# Substitutions in a minibinder against D,D-heptose 1,7-bisphosphate phosphatase

The target is D,D-heptose 1,7-bisphosphate phosphatase from Boudabousia.

Target sequence: MTTSEPAQGAKPILFVDRDGTLITEPADYVVDSFEKLHFLPHVITSLWQLQNAGWELIIVTNQDGLGDRYSWENFNGPHELMLDIFASQGVTFREVLIDTTYAREGKATRKPGTALVDHLRRDPNIDWNRSAMVGDRMSDAEFGHNLGIGAFVLSSPDPQLNCGTWTWPAITQHLLAGNPIPQQ

Starting binder sequence: MSLVERLRSFLEDGKMSEKEAEYFISNFREAVGDDDDDGERAEIFRALRFLLAIFRRRRRRRR

Computed backbone of the complex, before any changes:
């Protein structure tokens, strides 16, 4: 048995990456200034539609070396502005989960590890069967697999990172139609 | 804090340039898409552009 019955009225969660998923990922991989803050096309309207259809939204992001390689002050400005923009459009995130460790540290809190969401695993109010991960890297798809949910991998304009084919409007249409979530 | 108040703070503190703010407003519109045209969203865009216009006038006069 790989699934459990959710409680009546349970809601699916859409787990989303941040860099390359909600906002573009800059060449140096850190959004630590406002000139680097750029939303993906249609992402705001897509999340609004999904939230209105009953999805709860959780950000899960790997921020390698935050607090060491780049400061919380420089991260928080653009990050808080991003959240305020979503909120101004009626899109709120239930949780924002940030891993700050470097990949070489091997921490279970860094995607594709799932430890950041351990507090959710036995929550009867979550409909895991309809929950999904959206990201732009294979580690996001692997995060979904490790959590027992499907995943969508977005296309990326960076040919070195481009490993998916989805767009925000396509993901939204797919989910709203009740279609099966891609498995990794 | 409202989005307008936050943008005002960033401009006043020098954390965001006028050019960055203009680019941000344009990108924000693209992120919303074509079907946003009335009510609360339209008012937010007008407030953001008005704020930026006022800030540009102060900066030119004080340079």
């Amino acid at each position: 048995m790989t699934t459990s019955e959710p409680a009546q009225g349970a809601k699916p969660i859409l787990f989303v990456d941040r860099d390359g998923t909600l906002i573009t990922e800059p060449a140096d991989y850190v959004v630590d200034s406002f000139e680097k803050l750029h939303f993906l096309p249609h992402v705001i309207t897509s999340l609004w539609q999904l939230q209105n259809a009953g999805w709860e939204l959780i950000i899960v992001t790997n921020q390698d070396g935050l607090g060491d390689r780049y400061s919380w002050e420089n991260f928080n400005g653009p990050h808080e502005l991003m959240l305020d923009i979503f909120a101004s459009q009626g899109v709120t995130f239930r949780e924002v989960l940030i891993d700050t460790t470097y990949a070489r540290e091997g921490k279970a809190t860094r995607k594709p590890g799932t430890a950041l969401v351990d507090h959710l695993r036995r929550d009867p109010n979550i409909d895991w069967n309809r929950s999904a991960m959206v990201g732009d890297r294979m580690s996001d798809a692997e995060f979904g697999h490790n959590l027992g949910i499907g995943a969508f991998v977005l296309s990326s304009p960076d040919p070195q990172l481009n490993c998916g084919t989805w767009t925000w409007p396509a993901i939204t249409q797919h989910l709203l139609a009740g279609n099966p979530i891609p498995q990794q | 804090m409202s989005l307008v108040e936050r943008l005002r703070s960033f401009l006043e503190d020098g954390k965001m340039s006028e050019k960055e703010a203009e680019y941000f407003i344009s990108n924000f519109r693209e992120a919303v898409g074509d079907d946003d045209d009335d009510g609360e969203r339209a008012e937010i865009f007008r407030a953001l552009r008005f704020l930026l216009a006022i800030f540009r006038r102060r900066r030119r006069r004080r340079r």

Every structure and binding outcome here is a computational prediction, and none comes from an experiment.

## 1. F10L

Binder F10, in helix 1, becomes the smaller leucine. The starting sequence, the first working design, has no reliable placement on the target, so its contacts are unknown. Is F10L predicted to compromise binding?

Result: No, it roughly matches the working design and is not kept. The placement remains uncertain.

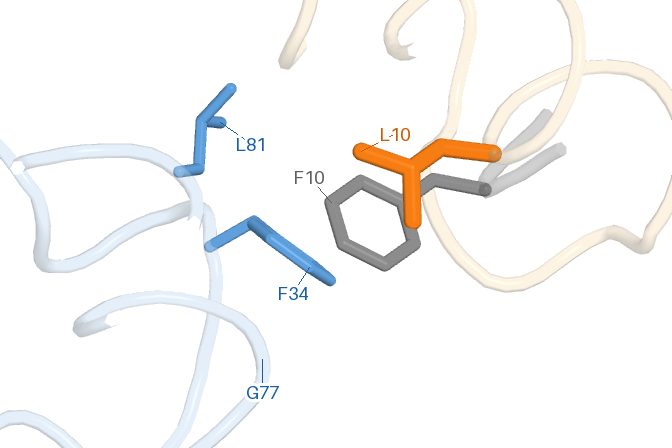
F10L near target F34, G77 and L81, with the old side chain gray, the new one orange and target residues blue. Here and below, any dashes link polar atoms that lie close in one sampled model; the text follows the consensus of the predictions, so the two can differ.

## 2. R41G

Binder R41, in helix 3 and without known partners, loses its side chain. Does R41G reduce the computed affinity?

Result: No, it leaves it about as it is. No dependable binding mode emerges, and R41 stays.

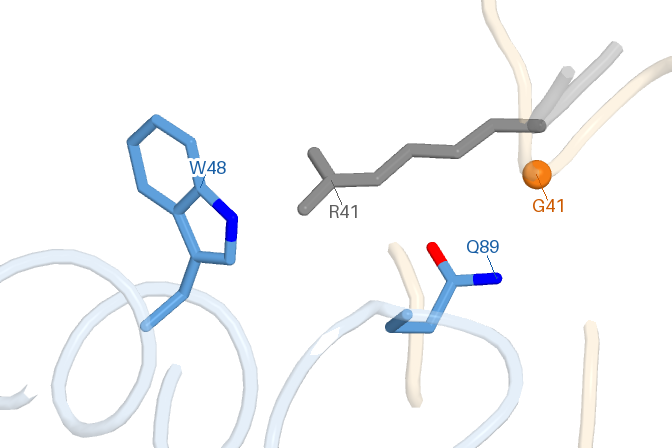
R41G beside target W48 and Q89.

## 3. F10Y

Binder F10, its contacts still unknown, gains a hydroxyl. Does F10Y weaken or strengthen the modelled association?

Result: It does neither appreciably. The binder still has no settled position, and F10 stays.

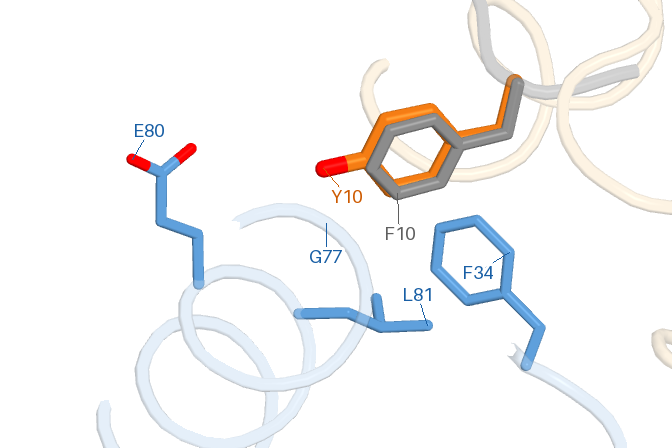
F10Y with target F34, G77, E80 and L81.

## 4. R6K+F10W

In binder helix 1, R6 becomes lysine, keeping its charge, and F10 becomes the bulkier tryptophan. Neither old residue has assignable contacts. If built, would this variant be expected to beat the working design?

Result: Probably not; they would be about even. The docking stays unresolved, and neither substitution is kept.

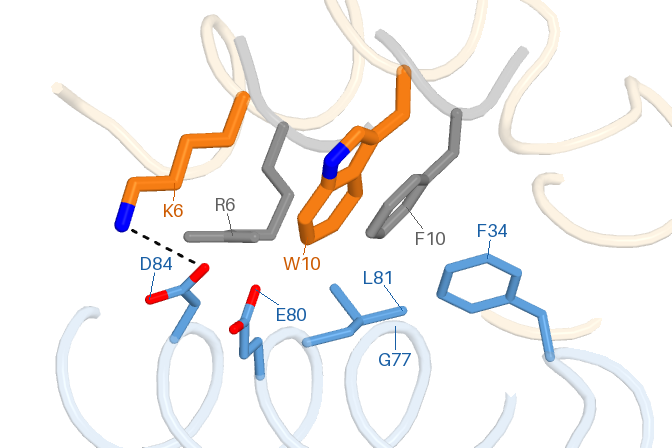
R6K+F10W with target F34, G77, E80, L81 and D84.

## 5. R41A

Binder R41, still without defined partners, becomes alanine, which is small and favors helices. What verdict do the predictions give R41A?

Result: Neutral; computed binding is essentially flat. The placement is no clearer, and the working design stands.

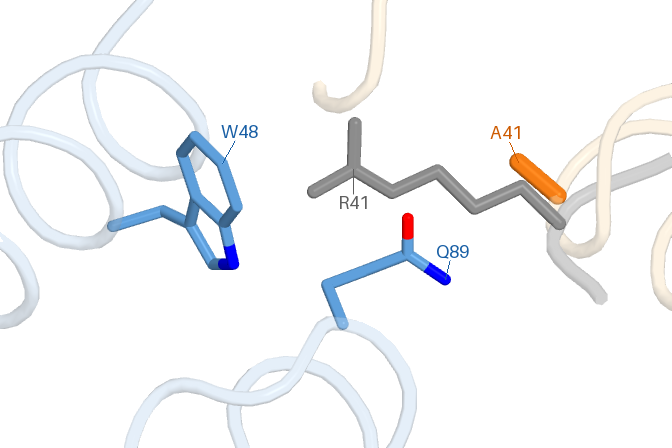
R41A near target W48 and Q89.

## 6. L3M+R41E

Binder L3, in helix 1, becomes methionine, and the charge at position 41 is reversed. The old contacts are unknown. Which is predicted to bind more strongly, the variant or the working design?

Result: The working design, which is retained. The variant has no trustworthy contacts to explain the loss, and neither substitution can be blamed alone.

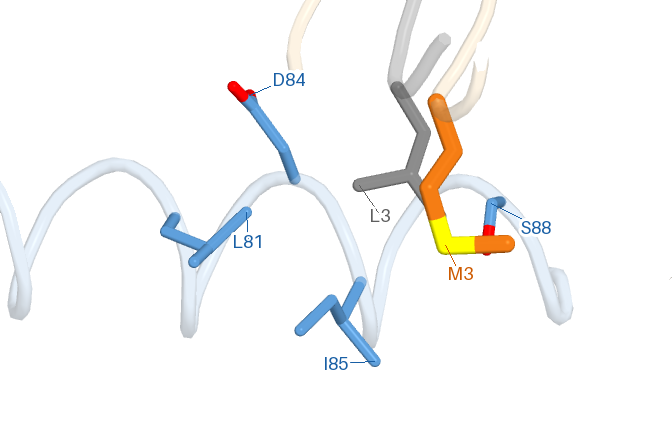
L3M with target L81, D84, I85 and S88.

## 7. F24L

Binder F24, in helix 2 and with no established contacts, trades its ring for a smaller, branched side chain. Does F24L compromise predicted binding?

Result: No, it is a large improvement, and this variant becomes the working design. The binder now takes a defined position, with L24 against target L37, L81 and I85. Leucine probably fits this hydrophobic patch where the rigid ring is too bulky to let the surfaces meet.

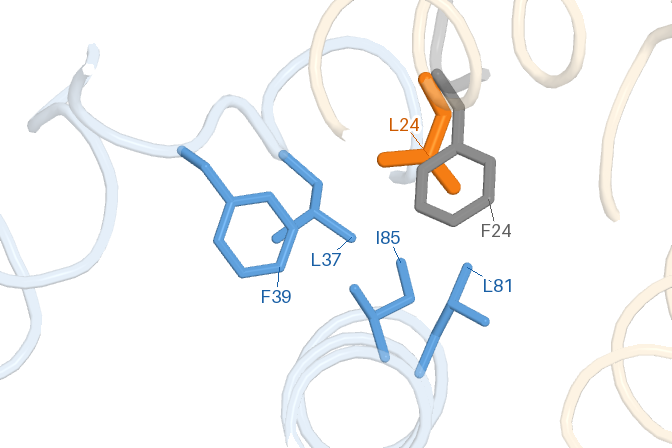
F24L among target L37, F39, L81 and I85.

## 8. F28I

Binder F28, in helix 2, lies against target I44, I85 and Q89. Does F28I reduce the predicted affinity?

Result: No, it leaves it much as it is, and F28 stays. Of those partners, I28 keeps only target I85, which suggests that the ring's longer reach is not essential.

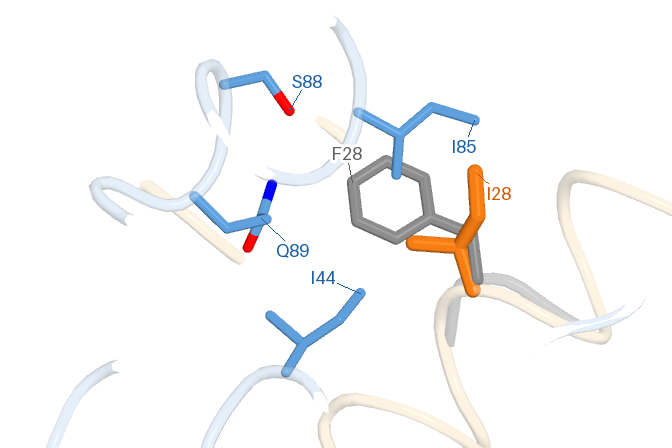
F28I with target I44, I85, S88 and Q89.

## 9. F28Y

The same binder ring, touching target I44, I85 and Q89, now gains a hydroxyl. Does F28Y weaken or strengthen the computed association?

Result: It weakens it, so F28 stays. Y28 keeps those contacts and adds a hydrogen bond to target Q89, but binder R41 stops packing against Q89. The new bond may not repay the cost of partly burying a polar group, a cost that phenylalanine and isoleucine avoid.

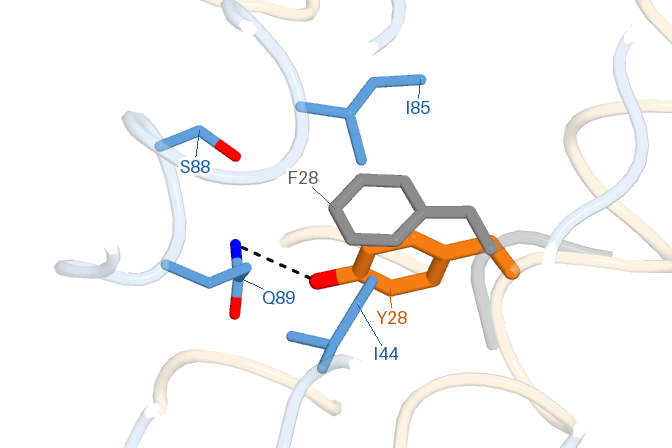
F28Y beside target I44, I85, S88 and Q89.

## 10. F10L

In the working design, binder F10 now rests on target F34 and L81. If the F10L variant were built, would it be expected to bind better?

Result: Most likely, yes, and it is carried forward. L10 keeps target F34 but loses L81, and binder R41 no longer packs against target Q89, so the contacts do not explain the gain. The same substitution is neutral in variant 1, suggesting that it helps only once L24 is present.

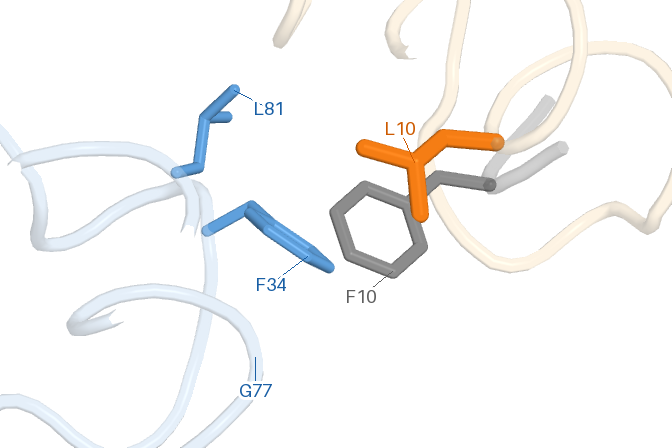
F10L with target F34, G77 and L81.

## 11. R41G

Binder R41 now forms hydrogen bonds with target T45 and Q89. What is the predicted verdict on R41G in this setting?

Result: Unfavorable; modelled binding goes down, and R41 stays. G41 only grazes target Q89, and the backbone hydrogen bond from binder V32 to target T45 also disappears. Arginine probably secures this polar edge. Its removal may cost nothing in variants 2 and 5 because they have no settled interface to disturb.

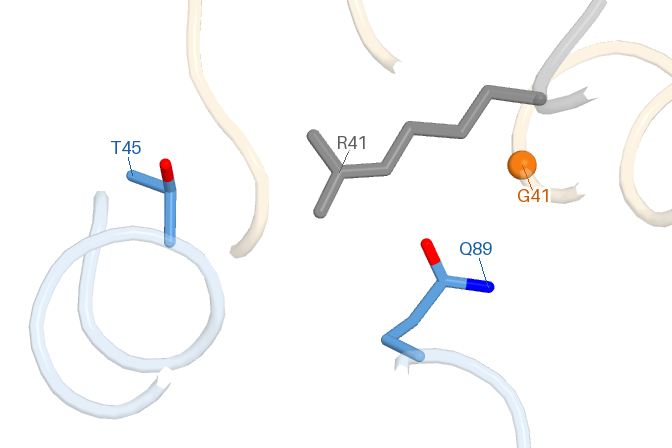
R41G beside target T45 and Q89.

## 12. N27M

Binder N27, in helix 2, sits against target H38 and F39 and hydrogen bonds to the F39 backbone. Ranking N27M against the working design, which has the stronger predicted binding?

Result: The working design, by a wide margin, so N27 stays. M27 touches only target H38. Methionine lacks an amide to pair with the backbone of this target loop, which likely accounts for the drop.

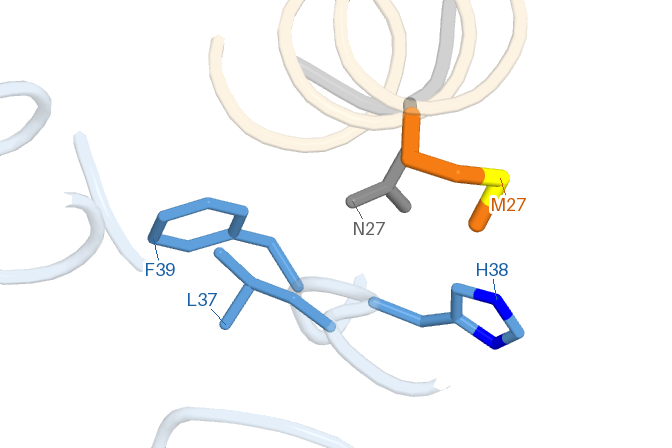
N27M with target L37, H38 and F39.

## 13. L7W+L24F

Binder L7, in helix 1, touches target L81, while binder L24 meets target L37, L81 and I85. Both become aromatic. Is L7W+L24F predicted to compromise binding?

Result: Yes, severely, and the pair is discarded. The binder loses its defined position, plausibly through crowding around target L81. Variant 1, which is this sequence without L7W, also fails to settle, so L24F appears sufficient for that loss. The effect of L7W alone is unknown.

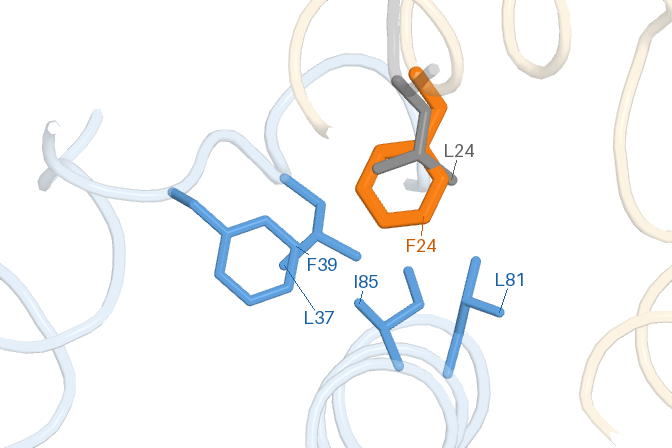
L24F among target L37, F39, L81 and I85.

## 14. L3M

Binder L3 leans on target I85 and S88. Does the more flexible methionine reduce the computed affinity?

Result: No, it leaves it about level, and L3 stays. M3 keeps target I85 and loses S88, while binder L24 gains contact with target F39. These shifts may offset each other.

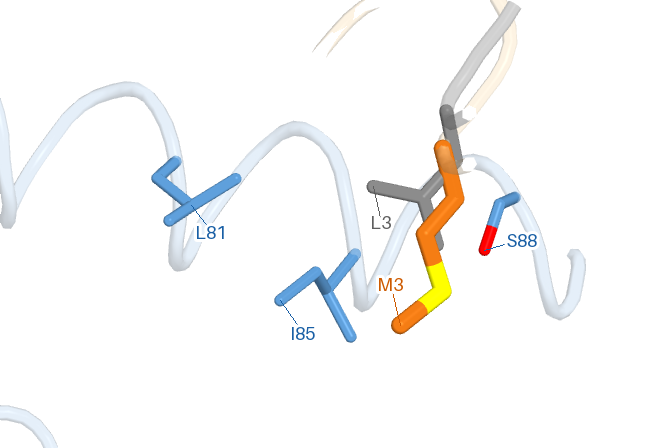
L3M near target L81, I85 and S88.

## 15. Y23V+D37L

Binder Y23, in helix 2, and binder D37, in a loop, both become aliphatic. Neither old residue touches the target consistently. Does Y23V+D37L weaken or strengthen the predicted association?

Result: It strengthens it, and both substitutions join the working design. The new residues make no lasting target contact either, so contacts offer no explanation. An effect on the binder's own fold is possible, but neither substitution can be credited separately.

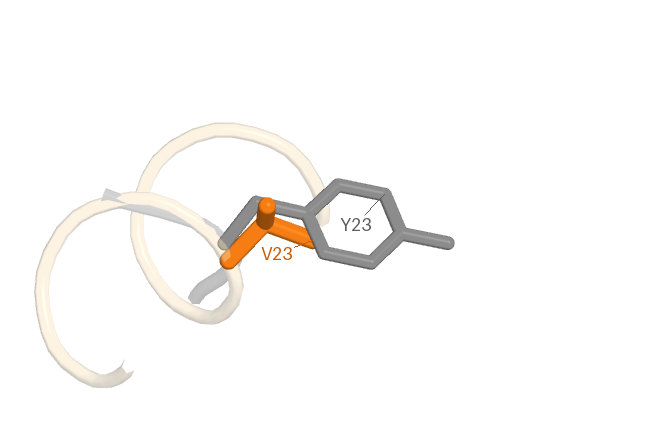
Y23V, with no target residue close enough to be drawn.

## 16. E20Q+G33D

Binder E20, in helix 2, lies against target E35, bringing negative charges together. Binder G33, in a loop, just brushes target H42. If built, would E20Q+G33D be expected to bind better than the working design?

Result: Most likely, yes, and both are kept. The neutral Q20 makes only glancing contact with target E35, D33 rests against target H42, and binder D34 gains contact with target T45. Relief of charge repulsion, closer loop packing or both could be responsible.

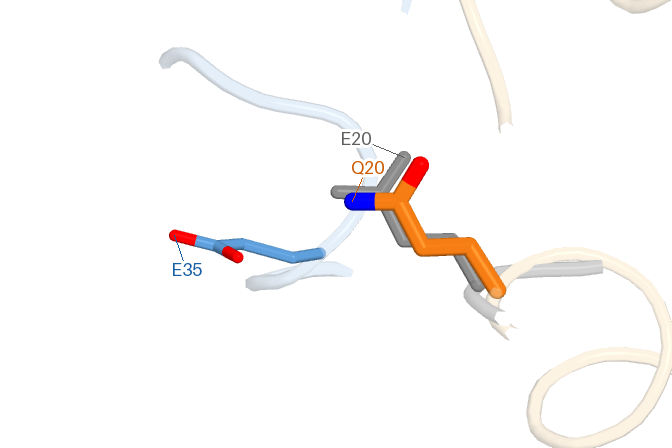
E20Q beside target E35.

## The final design and what the target wants

The best design overall is variant 16, carrying F10L+E20Q+Y23V+F24L+G33D+D37L. It is predicted to bind far better than the start, with a confidently modelled interface.

Final binder sequence: MSLVERLRSLLEDGKMSEKQAEVLISNFREAVDDDDLDGERAEIFRALRFLLAIFRRRRRRRR

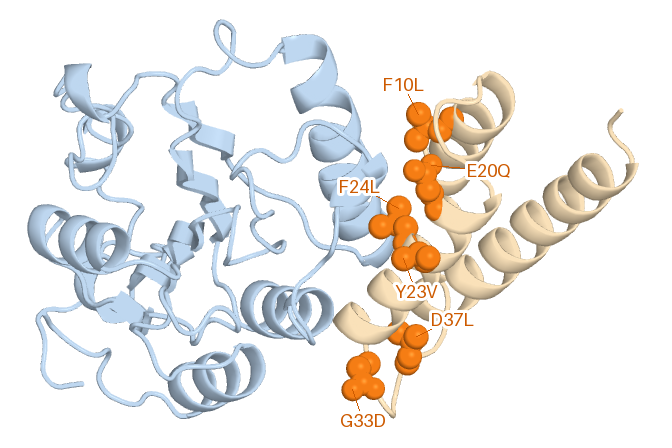
The final complex, with the target pale blue, the binder pale orange and side chains that differ from the start as orange spheres.

The predictions favor moderately sized hydrophobic side chains over target F34, L37, L81 and I85. Leucine at binder position 24 brings the largest gain, and leucine at 10 then adds to it. Binder L3, L7, M16 and F28 extend this surface, with methionine tolerated at 3 and isoleucine at 28.

Around that core, the models favor specific polar partners: binder N27 for the backbone of target F39, and binder R41 for target T45 and Q89. The final model also has salt bridges from binder R6 to target E80 and D84, and backbone hydrogen bonds joining binder E30 to target H42 and binder A31 to target V43 and I44, though no variant isolates their value. Binder Q20 with D33, and V23 with L37, are supported only as pairs.

The predictions argue against phenylalanine at binder position 24, tyrosine at 28, and removing the hydrogen-bonding side chains at 27 or 41. More tentatively, they also disfavor a negative charge beside target E35.